Scientist: Which surface of the target, a flowering-plant arsenate reductase, does this 92-residue minibinder cover?

Target: MARKGVSYVSAAQLVSLSGDPRVAIVDVRDEERSYDGHIAGSHHYASDAFAERMPDLVQATAAKETLVFHCALTKVRGPSCAQMFHDYLTEAKEESGVKNIMVLERGFNGWELSGRPVCRCKEAPCKGACS

Starting binder: SRRPYFDANITRERIRRMSPAKKLHTLMRSRDDIYEMLERGEINRRLIAKMIELAVLAIPSLVKSGQYDEAIFQAELLRDLMEEIERVLEAQ

Structure prediction before any mutation:
Amino acid sequence: MARKGVSYVSAAQLVSLSGDPRVAIVDVRDEERSYDGHIAGSHHYASDAFAERMPDLVQATAAKETLVFHCALTKVRGPSCAQMFHDYLTEAKEESGVKNIMVLERGFNGWELSGRPVCRCKEAPCKGACS
Amino acid sequence: SRRPYFDANITRERIRRMSPAKKLHTLMRSRDDIYEMLERGEINRRLIAKMIELAVLAIPSLVKSGQYDEAIFQAELLRDLMEEIERVLEAQ
Repeated sequence: MARKGVSYVSAAQLVSLSGDPRVAIVDVRDEERSYDGHIAGSHHYASDAFAERMPDLVQATAAKETLVFHCALTKVRGPSCAQMFHDYLTEAKEESGVKNIMVLERGFNGWELSGRPVCRCKEAPCKGACS
Repeated sequence: SRRPYFDANITRERIRRMSPAKKLHTLMRSRDDIYEMLERGEINRRLIAKMIELAVLAIPSLVKSGQYDEAIFQAELLRDLMEEIERVLEAQ
């Protein structure tokens, strides 16, 4: 299987991980974020331009050890961007503190359906103060 | 956000003119649209057929640009979608 170096986590596991300031959530949805809301504190790196923005993501997550990628369902865009970023870090051979690259099972849709909180702030980036 | 992203009327010629990156992204979004349809228990044969047409143009484009591992990964994700389509069809 060509998914080496990327693991899957449940929404419950992500809640546990979110207490660690070294964890970043990366939302690779495109237009959906603007009208479906988002997970508090998540970074928006839309899949349409993800490859071009990977260097910016490295800078934005310089202090992070774990990145959790997601899209709406996490069947295509989330796994694709996570794998692409993993390969990018490996090929660049740059020093990076990122040790774990993960994908959120069932994506944002599963997060919302399970009754977990959704942030609707308009801030870029989201400051994590959901209300 | 329940609107399909992918335009099933897009021509093959327009797909061929896309950059490899754009072809890949369009293929990703078309597969997302299919997954959402399947979660509603719906089958739209026109969308599926056009998604397959896009896949046969996009994946070889990755190979031609030297992105062999990416092409394999995307083909494996496509296989996963094909298995889900078959499952839904069998339930009907």

Colleague: Its second and fourth helices cover the target's Leu73, Lys75 and Val76 loop, the adjoining helix from Arg77 to Gln83, and an acidic patch from Asp30 to Glu32. All structures and binding changes here are computed predictions, not observations. Each mutant is compared with the template, the best design so far.

Scientist: Take R12E with L78F. Neither original binder residue has steady contact with the target. Is binding better or worse?

Colleague: Worse; predicted binding drops. Neither new residue makes steady contact either, so the interface doesn't explain it.

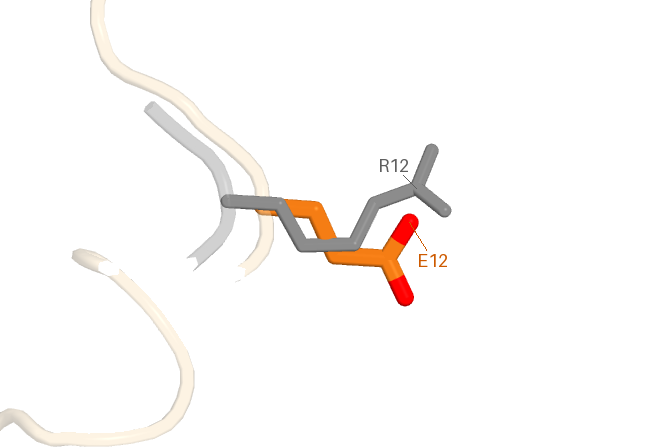
R12E has no target residue near enough to draw; close-ups show old side chains gray, new ones orange and target residues blue. Here and below, any dashes link polar atoms that lie close in one sampled model; the description keeps to bonds found in a majority of the models.

Scientist: Do Y35L and F73L damage binding? Binder Tyr35 rests on target Lys75 and Val76, and binder Phe73 on target Arg3, Pro79, Ser80 and Gln83.

Colleague: They do; predicted binding suffers badly, and no reliable complex emerges. Shrinking both rings at once may remove too much packing surface.

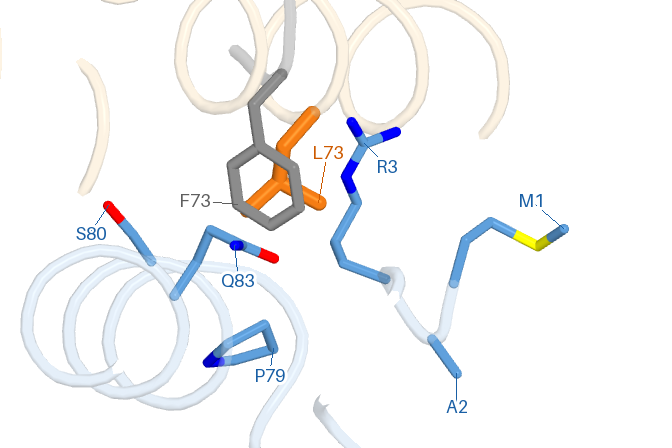
F73L with target Arg3, Pro79, Ser80 and Gln83.

Scientist: Binder Arg29 forms salt bridges with target Asp30, Glu31 and Glu32 and lies against target Arg77, while binder Arg31 touches target Val76. Do R29Y and R31L improve affinity?

Colleague: No, predicted affinity drops sharply. Leucine keeps the Val76 contact, but tyrosine only grazes target Asp30 and Arg77. Losing the positive charge facing the acidic patch is the likely cause.

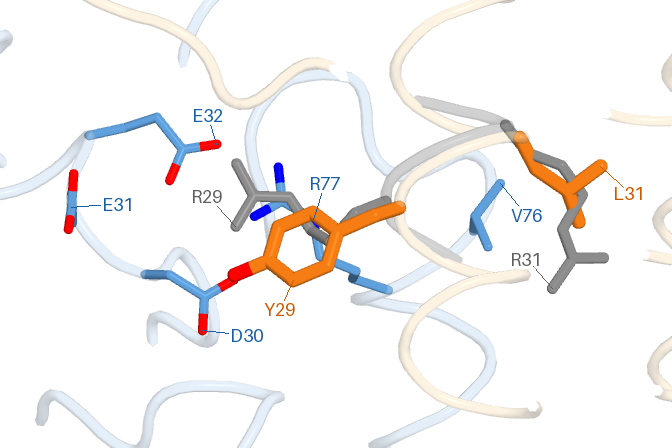
R29Y and R31L with target Asp30, Glu31, Glu32, Val76 and Arg77.

Scientist: Would M28L with R29K be worth ordering? Binder Met28 packs against target Val76, Arg77 and Ser80, and binder Arg29 makes those salt bridges.

Colleague: Predicted binding is far worse, with no trustworthy placement of the binder. Lysine keeps the charge but may not span several carboxylates as arginine does, or branched leucine may fit poorly. Either could be responsible.

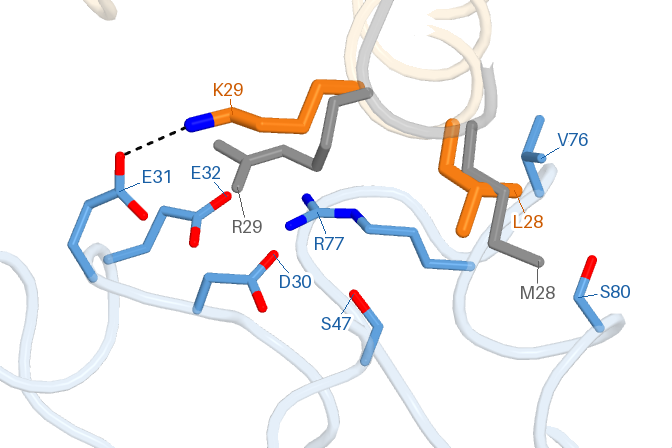
R29K and M28L with target Asp30, Glu31, Glu32, Val76, Arg77 and Ser80.

Scientist: Do Y35H and L77M harm binding? Binder Tyr35 covers target Lys75 and Val76, and binder Leu77 also meets that valine.

Colleague: They do, heavily, in the prediction. Methionine still reaches Val76, but histidine touches only Lys75, and binder Met28 loses target Ser80. The smaller, more polar ring probably covers the loop less well.

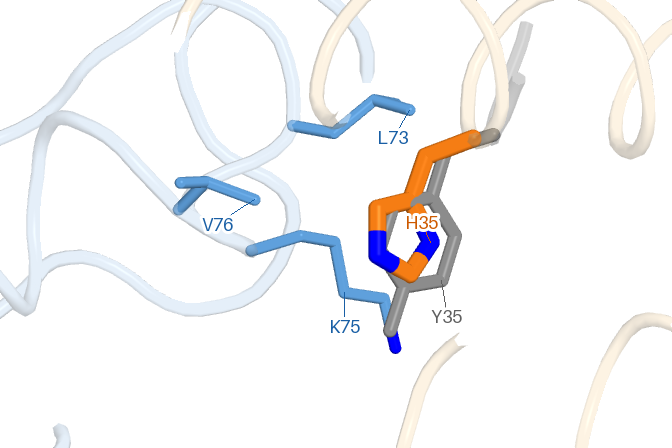
Y35H with target Leu73, Lys75 and Val76.

Scientist: Do R31M and Y35F raise affinity? Binder Arg31 and Tyr35 both touch target Val76, and the tyrosine also touches target Lys75.

Colleague: Yes, predicted affinity improves, and this becomes the template. Both replacements keep those contacts, and binder Asp32 gains a hydrogen bond to the Val76 backbone, though binder Met28 loses target Arg77 and Ser80. Shedding a charge and a hydroxyl plausibly suits the nonpolar valine, but the credit can't be divided.

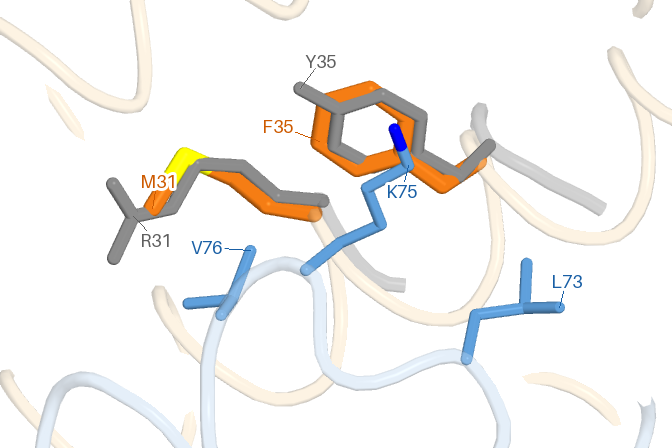
Y35F and R31M with target Leu73, Lys75 and Val76.

Scientist: Binder Asp69 has no steady partner, and binder Gln74 hydrogen-bonds to target Ser80. Is D69V with Q74M better or worse?

Colleague: Much worse, as modelled. Neither new residue holds a contact, and binder Arg29 loses its salt bridge to target Asp30. Methionine can't replace the hydrogen bond to Ser80, which may account for part of the drop.

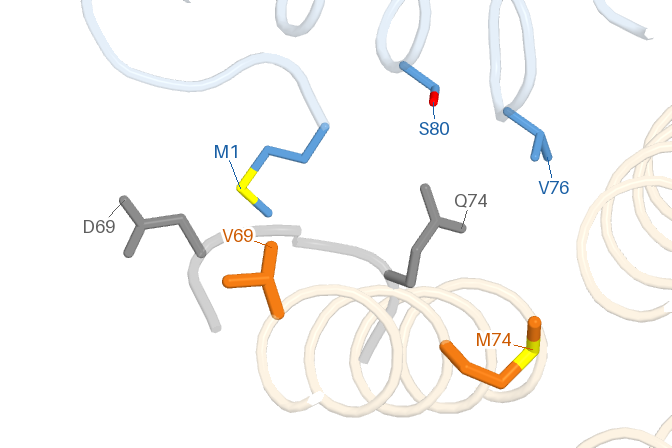
Q74M and D69V with target Met1, Val76 and Ser80.

Scientist: Do M31N and D69H hurt? Binder Met31 lies against target Val76, while binder Asp69 lacks a lasting contact.

Colleague: They do; computed binding falls steeply. The binder shifts, and its Asp32 loses the hydrogen bond to the Val76 backbone. Histidine just brushes target Arg3 and Asp87. Asparagine still touches the valine, but a short polar amide is probably a poor partner for it.

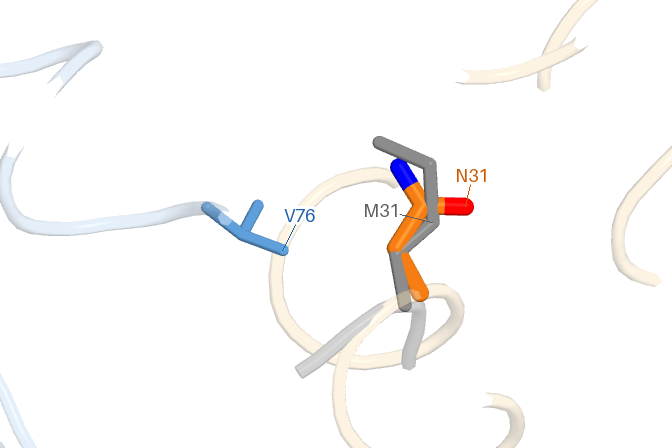
M31N with target Val76.

Scientist: Binder Met28 now touches target Val76, and binder Glu39 touches target Leu73. Do M28V and E39F strengthen binding?

Colleague: No, predicted affinity falls a long way, and the binder finds no convincing position. Valine is shorter and less favorable in a helix, and phenylalanine may crowd the loop, but without a dependable structure those are guesses.

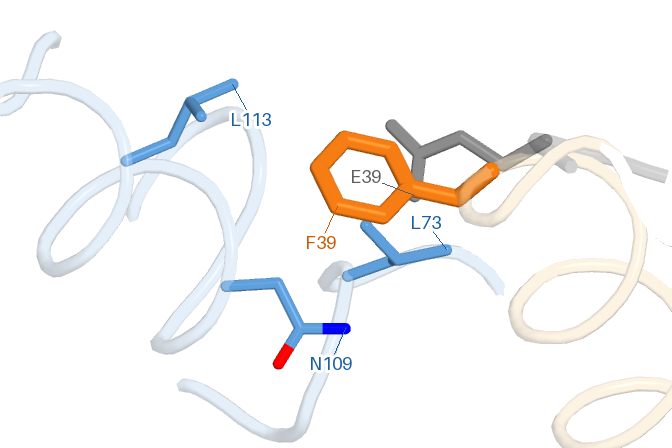
E39F with target Leu73, Asn109 and Leu113.

Scientist: Should I order F35L with E76R? Binder Phe35 spans target Lys75 and Val76, and binder Glu76 hardly reaches target Met1.

Colleague: It is expected to bind far worse. Arginine settles against Met1, but leucine loses Val76, and binder Phe73 and Gln74 both let go of target Ser80. Leucine may be too small to span the loop, though the charge reversal could contribute.

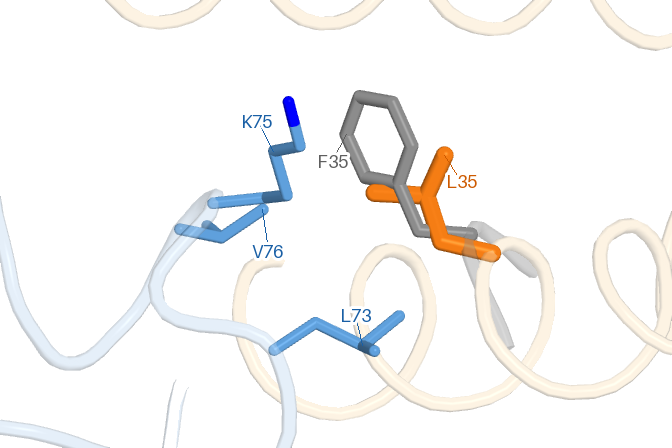
F35L with target Leu73, Lys75 and Val76.

Scientist: Do R29E and D32N damage binding? Binder Arg29 pairs with target Asp30 and Glu31. Binder Asp32 pairs with target Arg77 and hydrogen-bonds to the backbone of target Val76 and Arg77.

Colleague: They do, severely, by prediction, leaving no credible complex. Glutamate would face an acidic patch, and asparagine can't form the salt bridge, so charge matching probably fails at both places.

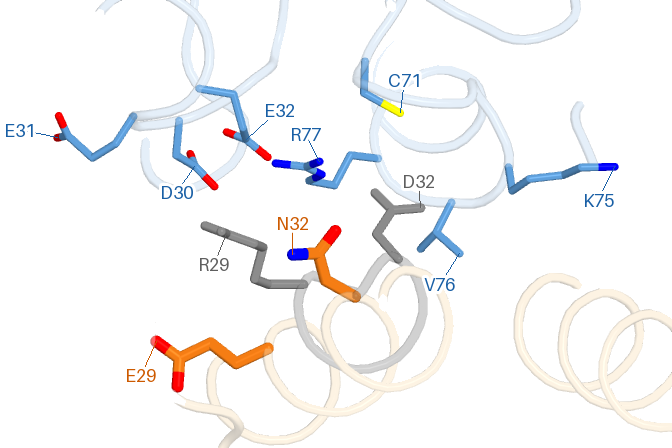
D32N and R29E with target Asp30, Glu31, Glu32, Val76 and Arg77.

Scientist: Do F73M and Q74E improve affinity? Binder Phe73 sits on target Arg3, Pro79, Ser80 and Gln83, and binder Gln74 bonds to that serine.

Colleague: No, predicted affinity is about steady, so the template stays. Methionine touches the same residues, and glutamate keeps the hydrogen bond. Apparently a long nonpolar side chain can stand in for this ring, and either polar group can serve Ser80.

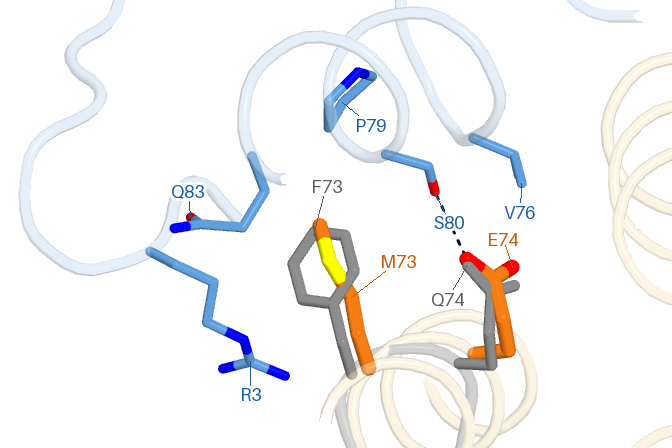
F73M and Q74E with target Arg3, Val76, Pro79, Ser80 and Gln83.

Scientist: Binder Arg3 forms salt bridges with target Glu32 and Asp36 and lies against target Tyr35. Binder Phe35 covers target Lys75 and Val76. How does R3S with F35L compare?

Colleague: Predicted binding is far weaker. Serine only skims target Glu31, and leucine again loses Val76. Binder Arg2 picks up target Asp36, but that seemingly can't offset the losses.

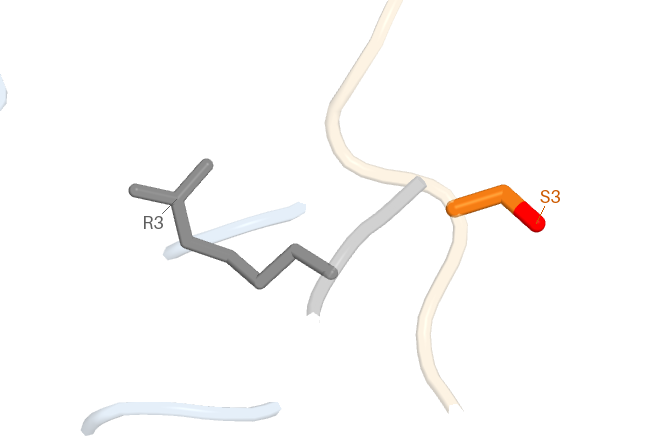
R3S, with the old binder laid onto the new pose and no target residue near enough to draw.

Scientist: Do M31N and I72W impair binding? Binder Met31 contacts target Val76, and binder Ile72 has no steady partner.

Colleague: They do; modelled binding suffers greatly. Tryptophan finds no steady partner, asparagine stays against the valine, and binder Gln74 loses its bond to target Ser80. Both mutants with Asn31 fare poorly, suggesting a nonpolar preference there, though neither isolates it.

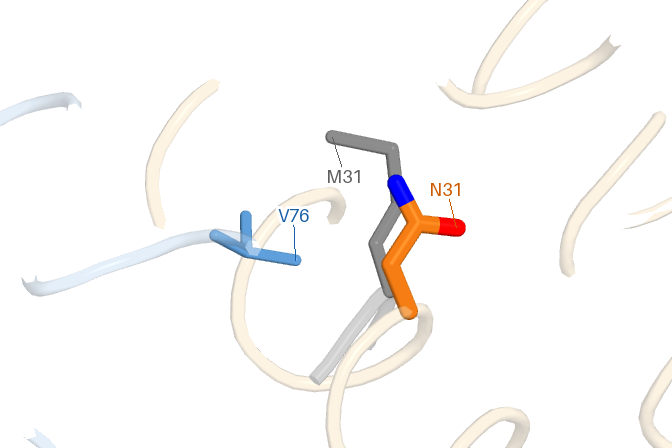
M31N with target Val76.

Scientist: Does R3A with F35L increase affinity? Binder Arg3 reaches target Glu32, Tyr35 and Asp36, and binder Phe35 reaches target Lys75 and Val76.

Colleague: No, computed affinity drops sharply. Alanine makes no steady contact, leucine keeps only Lys75, and binder Asp32 loses its hydrogen bonds to the target backbone. Every mutant with Leu35 does badly, which points to the ring, although each carries another replacement.

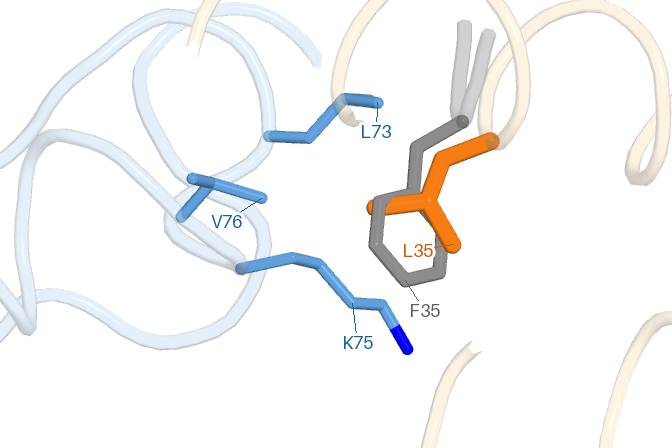
F35L with target Leu73, Lys75 and Val76.

Scientist: Binder Glu70 has no steady contact, and binder Leu77 touches target Val76. Is E70M with L77H better or worse?

Colleague: Better; predicted binding improves, and this becomes the template. Histidine keeps the Val76 contact, the new methionine packs against target Met84, and binder Met28 now reaches both Met84 and Ser80 on the target. The added nonpolar packing is a plausible reason, but histidine's share is unknown.

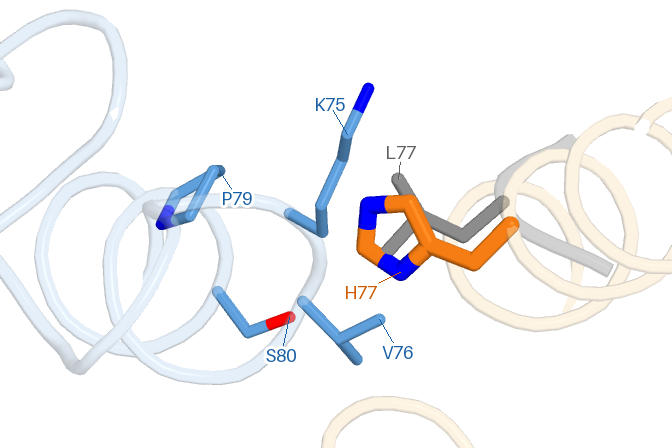
L77H with target Lys75, Val76, Pro79 and Ser80.

Scientist: Which design is best overall?

Colleague: That one, carrying R31M, Y35F, E70M and L77H. It is predicted to bind far better than the start, with a confidently modelled interface.

Final binder: SRRPYFDANITRERIRRMSPAKKLHTLMRSMDDIFEMLERGEINRRLIAKMIELAVLAIPSLVKSGQYDMAIFQAEHLRDLMEEIERVLEAQ

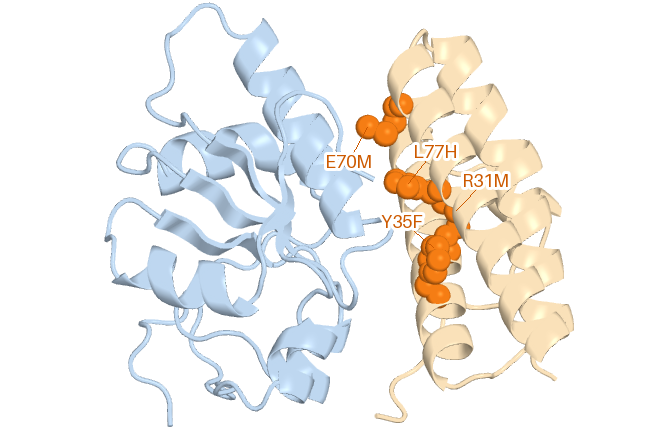
The final complex, with the target pale blue, the binder pale orange and side chains that differ from the start as orange spheres.

Scientist: What does this target want from a binder?

Colleague: The predictions favor largely nonpolar cover around target Val76, from binder Met28, Met31 and Phe35, with histidine accepted at binder position 77. They favor methionine at binder position 70 against target Met84, and phenylalanine or methionine at 73 over target Pro79.

Around that packing, they favor binder Arg29 and Arg3 facing the acidic patch, binder Asp32 meeting target Arg77 and the neighboring backbone, and glutamine or glutamate at binder position 74 for target Ser80.

On the binder, they argue against leucine or histidine at 35, asparagine at 31, branched residues at 28, and removing or reversing those key charges. Since replacements always come in pairs, each single-position preference remains an inference.